# Editing a nanobody against acylphosphatase

Acylphosphatase target: MNEQQQTRLTATVTGTVQGVGFRYYTRKRALALGLSGIASNRADGSVLIVAEGADRAVHELASWLGSAAAPGRVNDVDGSYGAPTGEFTDFSTE

Starting nanobody, numbered sequentially: QVQLQESGGGLVQAGGSLRLSCAASGNFISINEMGWYRQAPGKEREFVAAIRFDIIRLYADSVKGRFTISRDNAKNTVYLQMNSLKPEDTAVYYCASGKDDYWGQGTQVTVSS

Co-folded model of the target and the binder:
Amino acid sequence: MNEQQQTRLTATVTGTVQGVGFRYYTRKRALALGLSGIASNRADGSVLIVAEGADRAVHELASWLGSAAAPGRVNDVDGSYGAPTGEFTDFSTE
Amino acid sequence: QVQLQESGGGLVQAGGSLRLSCAASGNFISINEMGWYRQAPGKEREFVAAIRFDIIRLYADSVKGRFTISRDNAKNTVYLQMNSLKPEDTAVYYCASGKDDYWGQGTQVTVSS
Repeated sequence: MNEQQQTRLTATVTGTVQGVGFRYYTRKRALALGLSGIASNRADGSVLIVAEGADRAVHELASWLGSAAAPGRVNDVDGSYGAPTGEFTDFSTE
Repeated sequence: QVQLQESGGGLVQAGGSLRLSCAASGNFISINEMGWYRQAPGKEREFVAAIRFDIIRLYADSVKGRFTISRDNAKNTVYLQMNSLKPEDTAVYYCASGKDDYWGQGTQVTVSS
């Protein structure tokens, strides 16, 4: 693992994840890990997570999304890792 | 102690499919995080896909939509279904535990153009 390498996570989280503080706590966790990005509610009830930052921190966020520490009830996290775009300066919710 | 055994590699034409298997064995086996990595000649080993607790499925962006990781808990076996194969997918594929404490010996996948 290259600790200096920047990575982008794009993940769709399904379950009981809207209206339960999921985006708020995802933002808190992401900021604690030094990540930028966004957590977005989708019309189908899922949450889209895009996060960029150090490779290890991005992987830690991905693990957290499916952990017992995440609020609500997560049924599935489906995502990919790719090259960052550098488009984010903070971590927001929408 | 966990032992990992890969199988399913081989030679396939571009556009074809292969299914890799990784059987885990050992006393009190409970493999919660498993992943696939690959290494092409002259390149560093790279992440391909991971599965955790049957809930989290993560992929390298280069394989998303073409590869699918899955798990059969009754057989302690993780699968990598590889569709729409390309010559650049040619590599030795390794199965590994989530902490990278245990690695298989690898299985060769060769995709001809």

All structures and binding effects here were inferred by computation, not observed in experiments.

## CDR2 and the target strand

Round 1 changed binder R to A at position 57. In CDR2, R57 had formed a salt bridge with target D76 and backbone hydrogen bonds with target V77 and G79. Given this edit, the binder was predicted to bind far worse. No reliable pose emerged. Alanine can still make backbone bonds, so the loss may reflect its short side chain or weak preference for strands.

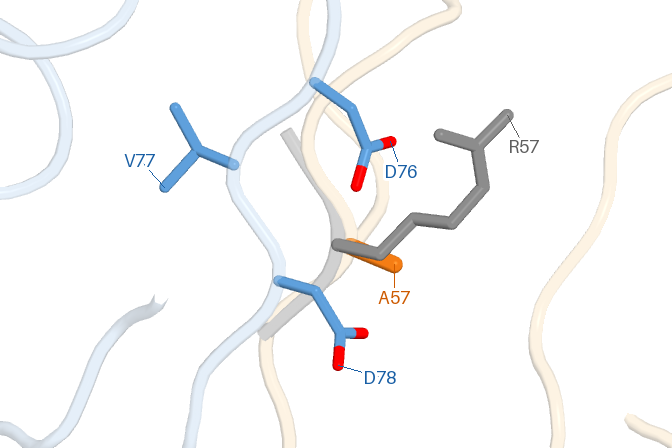
R to A at position 57, overlaid on the parent's pose near target D76, V77 and D78, with the old side chain gray, the new orange and the target blue. The close-ups each come from a single predicted structure, whose polar contacts are dashed; the text goes by what most predictions agree on, which may be fewer bonds.

Round 2 combined R to Y at position 52, I to V at 56, R to K at 57 and G to L at 98. Binder R52 had hydrogen-bonded to target S63, I56 had contacted target S63, G66 and V77, R57 had paired with the strand, and G98 in CDR3 had no stable partner. Together, the edits were predicted to benefit binding, and this variant became the parent.

Y52 hydrogen-bonded to target H59 and lay against A62 and S63 on the same helix. V56 met target L65 and V77, K57 kept its backbone bonds without the salt bridge, and L98 grazed target H59. Binder E33, F53 and I55 also gained helix contacts. Broader coverage of the helix may explain the gain, though no edit was isolated.

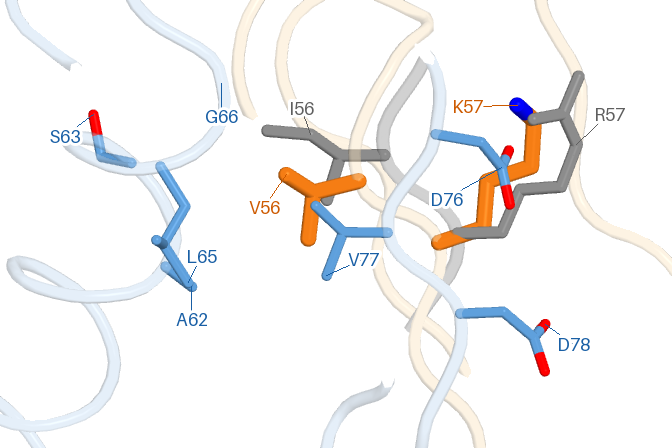
R to K at position 57 and I to V at 56, near target L65, D76 and V77.

Round 3 changed binder L to E at position 58, where leucine had rested against target L9, G79 and Y81. The change seemed, in the prediction, to hurt binding greatly. The complex could not be modelled with confidence, plausibly because burying a charge on this largely nonpolar patch is costly.

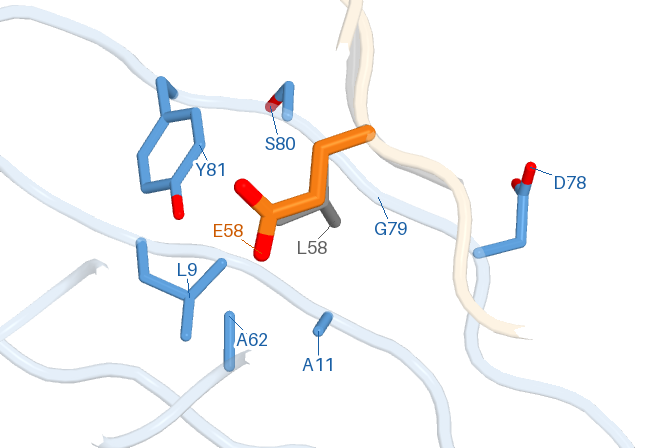
L to E at position 58, overlaid on the parent's pose near target L9, G79 and Y81.

## Between helix and strand

Round 4 made Y to H at position 52, F to T at 53, I to N at 55 and V to L at 56. Binder Y52 had engaged target H59, A62 and S63, while F53 and I55 had touched target G66. I55 had also contacted target D76 and paired with V77, and V56 had met target L65 and V77. The predicted call was much reduced binding.

H52 hydrogen-bonded to target Y81 instead of H59, T53 lost contact, N55 only brushed target D76, and L56 retained just target V77. The backbone bonds of binder positions 55 and 57 disappeared, suggesting that the edits jointly loosened the strand pairing.

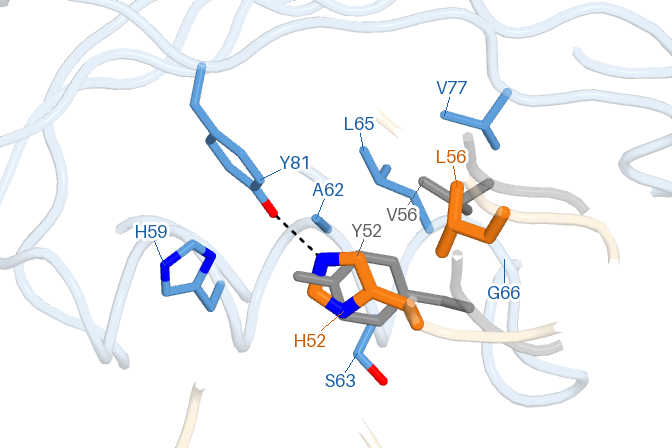
Y to H at position 52 and V to L at 56, near target H59, L65, V77 and Y81.

Round 5 made Y to H at position 52, V to N at 56, Y to R at 59 and L to G at 98. Binder Y52 and V56 had touched the helix, Y59 had made backbone bonds with target G79 and Y81, and L98 had grazed target H59. The variant was flagged as probably far looser than the parent.

R59 kept those bonds and added a salt bridge with target D78, and N56 hydrogen-bonded to the backbone of target A62. However, H52 scarcely reached target S63, G98 touched nothing steadily, and binder E33, F53 and I55 lost helix contacts. The new polar bonds apparently could not compensate.

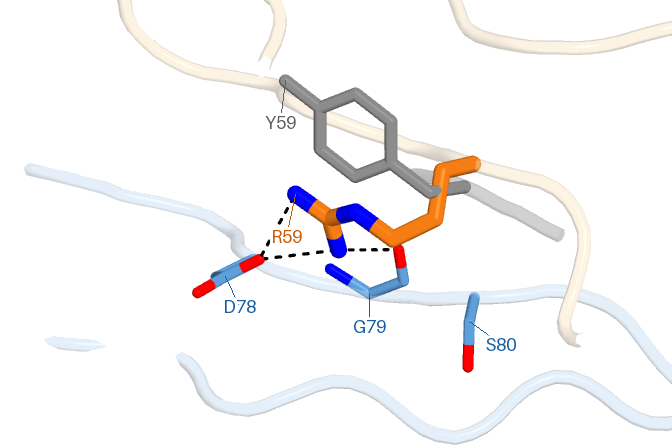
Y to R at position 59, near target D78, G79 and S80.

Round 6 made Y to I at position 52, I to W at 55, V to S at 56 and Y to L at 59. The old binder residues had spanned the helix around target A62 and the strand from target D76 to Y81. These edits probably left the binder holding far less tightly. With no dependable pose, the cause remained uncertain, though tryptophan might have crowded the strand and serine offered less nonpolar surface.

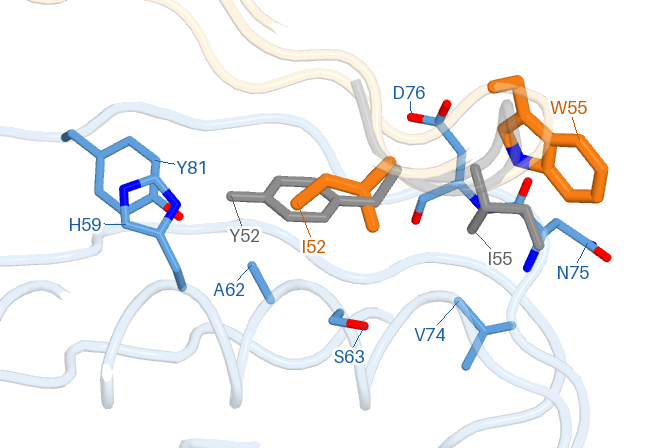
I to W at position 55 and Y to I at 52, overlaid on the parent's pose near target H59, S63 and D76.

Round 7 made E to N at position 33, F to S at 53, V to Y at 56 and L to S at 58. Binder E33, in CDR1, had hydrogen-bonded to target S63. F53 had touched target G66, V56 target L65 and V77, and L58 target L9, G79 and Y81. Given these edits, the binder was expected to bind far worse. No credible pose was found. The serines removed hydrophobic bulk and tyrosine may have been too large at 56, but their effects could not be separated.

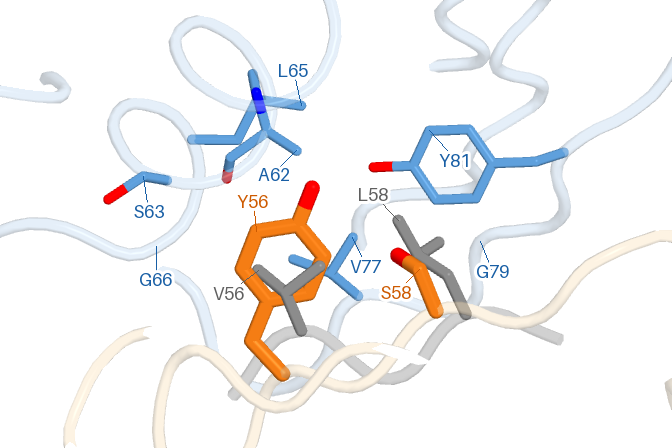
V to Y at position 56 and L to S at 58, near target L65, V77 and Y81.

## The CDR2 turn and its flanks

Round 8 changed binder D to G at position 54, which had no lasting target contact. The edit was predicted to be beneficial for binding and was carried into the parent. G54 made no steady contact either, but binder F53 gained target S63 and V56 gained target A62. Glycine permits backbone angles that strain other residues, so it may have let the turn settle against the helix.

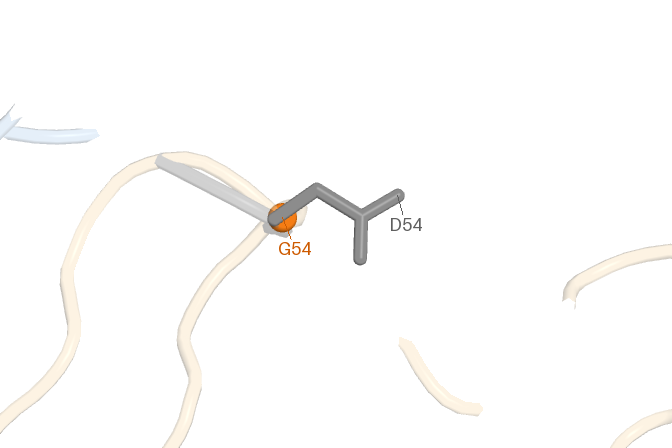
D to G at position 54, with no target residue close enough to draw.

Round 9 made I to K at position 55, K to Q at 57, Y to N at 59 and L to I at 98. Binder I55, K57 and Y59 had all paired with the target strand. In this parent, I55 had also touched target V74 and D76, K57 had a salt bridge with target D76, and L98 had no steady partner. The changes seemed to hurt predicted binding severely.

K55 lost target V74, and Q57 lost the salt bridge and the backbone bond to target G79. N59 kept its pairing and I98 reached target M1, but binder F53 and V56 lost some helix contact. A weaker fit along both surfaces was the likely reason.

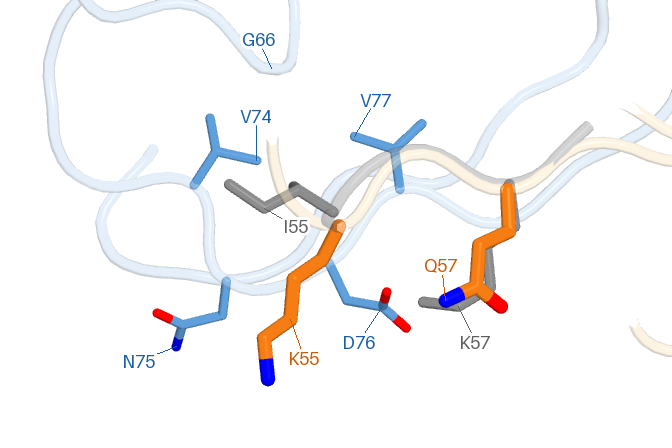
I to K at position 55 and K to Q at 57, near target V74, D76 and V77.

Round 10 changed binder Y to L at position 52, where tyrosine had hydrogen-bonded to target H59 and contacted A62 and S63. The predicted call was essentially unchanged binding, so the parent stayed. L52 lay against target H59 and S63, and binder E33 gained a hydrogen bond to that histidine. Covering the helix apparently mattered more than keeping the hydroxyl.

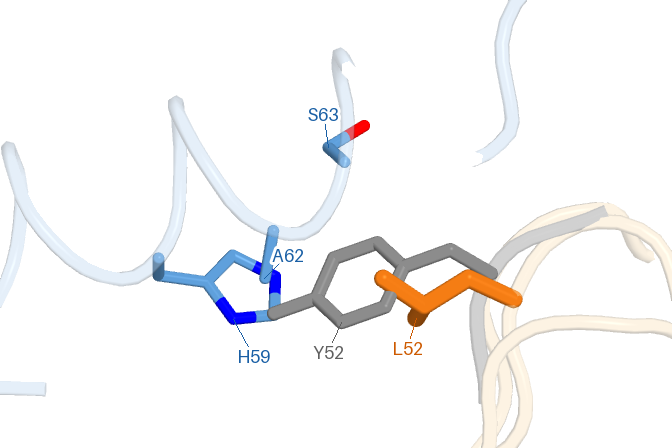
Y to L at position 52, near target H59, A62 and S63.

## Along the paired strands

Round 11 changed binder K to Y at position 57, where lysine had the salt bridge to target D76 and backbone bonds to V77 and G79. It was flagged as probably indistinguishable from the parent in binding. Y57 kept only the backbone bonds, so positive charge appeared dispensable. Alongside alanine's result, this suggested a need for a sizeable side chain comfortable in a strand.

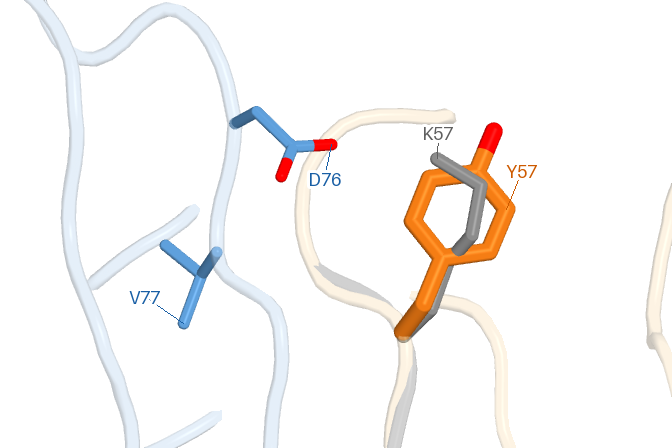
K to Y at position 57, near target D76 and V77.

Round 12 changed binder L to I at position 58, which in this parent had touched target L9, A62 and G79. The edit probably left binding about as tight. I58 contacted target L9, G79, S80 and Y81, while binder D61 lost its backbone bond to target Y81. Unlike glutamate, isoleucine preserved the hydrophobic character this patch seemed to favor.

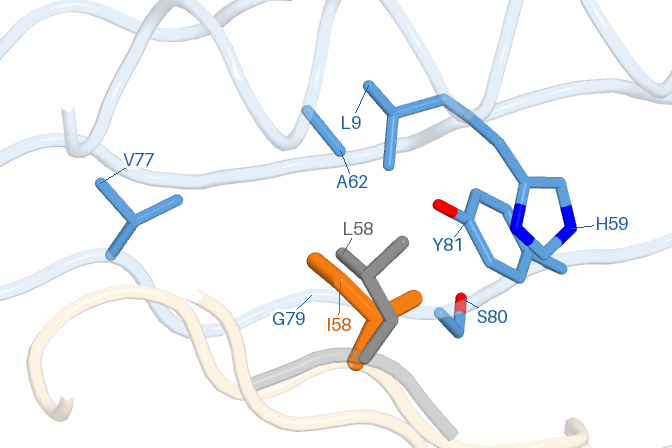
L to I at position 58, near target L9, G79 and Y81.

## The helix end and neighboring strand

Round 13 made F to Y at position 53, I to Y at 55, L to G at 58 and Y to Q at 59. Binder F53 had touched target S63, G66 and S67, I55 target V74 and D76, and L58 the patch around target L9. Y59 had paired with target G79 and Y81. Given these edits, the binder was predicted to bind far worse, and the parent was retained. No trustworthy pose resulted. Removing the side chain at 58 was a plausible cause, though it was not tested alone.

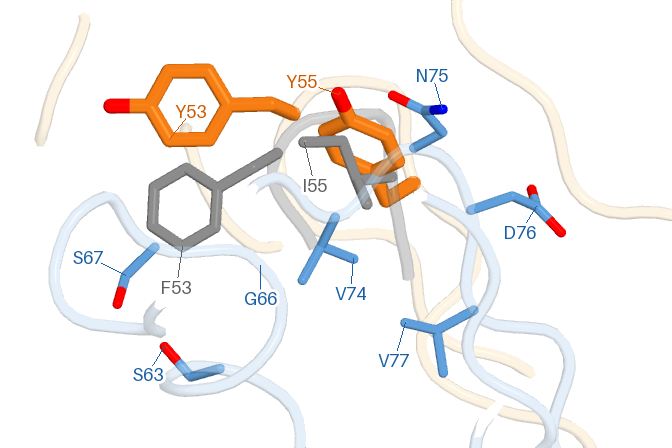
I to Y at position 55 and F to Y at 53, overlaid on the parent's pose near target G66, V74 and D76.

Round 14 changed only F to Y at position 53, where the binder's ring had met target S63, G66 and S67. The edit was predicted to be neutral for binding. Y53 still covered target G66 and S67, suggesting that either ring suited the helix end and that the previous round's loss involved its other edits.

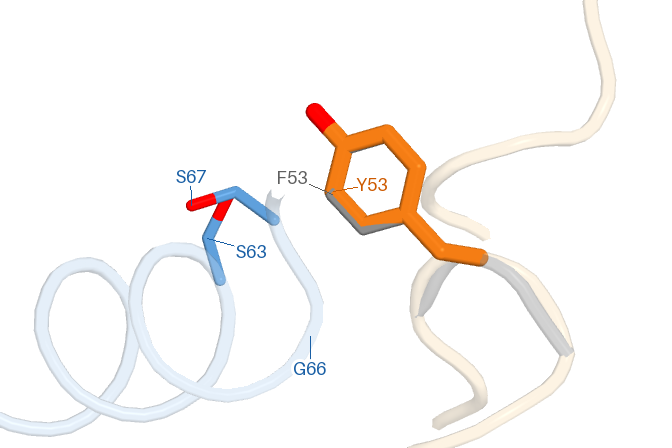
F to Y at position 53, near target S63, G66 and S67.

Round 15 made I to S at position 29, S to I at 30, I to V at 55 and K to R at 57. Neither CDR1 residue had a steady contact. Binder I55 had touched target V74 and D76, and K57 had bridged to target D76. The changes seemed to do little to predicted binding. S29 and I30 stayed disengaged, V55 added target G66, and R57 kept the salt bridge. Strand pairing persisted, probably because the interface edits were conservative.

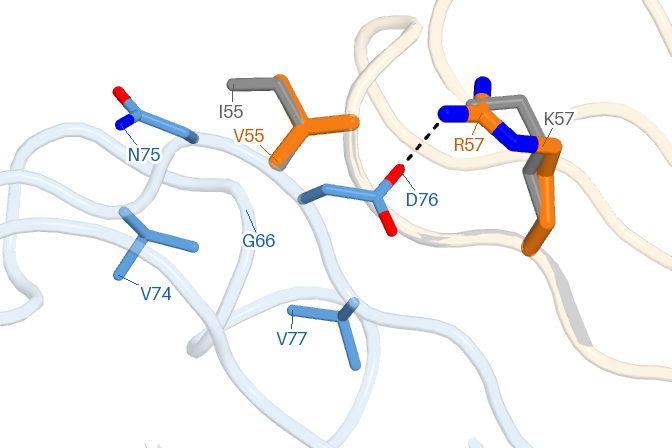
I to V at position 55 and K to R at 57, near target G66, V74 and D76.

Round 16 changed only I to V at position 55, where the binder had touched target V74 and D76 and paired with V77. The predicted call was no appreciable effect on binding, leaving the parent in place. V55 kept those contacts and added target G66. Both residues are branched strand formers, which may have made them interchangeable.

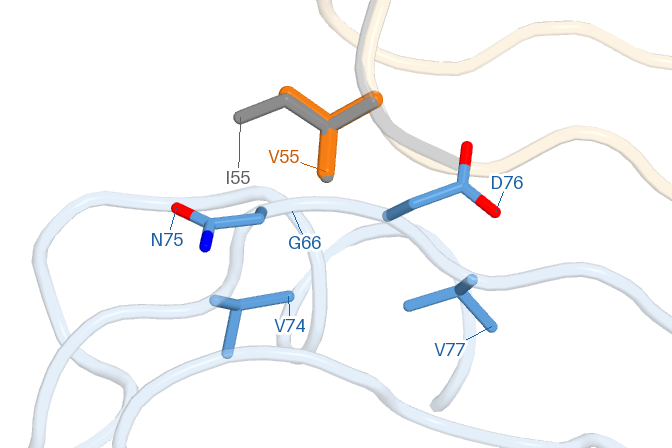
I to V at position 55, near target G66, V74, D76 and V77.

## What the target favors

The best design came from round 8. It carried Y52, G54, V56, K57 and L98, had a confidently modelled interface, and was predicted to bind far better than the start.

Final nanobody: QVQLQESGGGLVQAGGSLRLSCAASGNFISINEMGWYRQAPGKEREFVAAIYFGIVKLYADSVKGRFTISRDNAKNTVYLQMNSLKPEDTAVYYCASLKDDYWGQGTQVTVSS

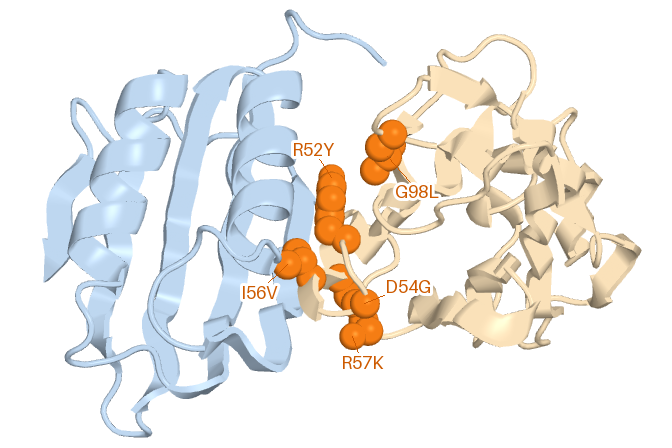
The final complex, with the target pale blue, the binder pale orange and side chains differing from the start as orange spheres.

The predictions favored backbone pairing of binder positions 55, 57 and 59 with target V77, G79 and Y81. Isoleucine or valine suited 55, and lysine, arginine or tyrosine suited 57. Y59 was replaced only in combinations, so its side-chain needs remained open. Unedited framework residues supported the pairing: F47 and D61 at target Y81, and K64 through a salt bridge with target D78.

Toward the helix and adjoining nonpolar patch, the predictions favored tyrosine or leucine at binder position 52, an aromatic ring at 53, valine at 56 and leucine or isoleucine at 58, with glycine in the turn at 54. They argued against alanine at 57, glutamate at 58, and combinations that traded these hydrophobic contacts for small or polar side chains, even when a new salt bridge formed.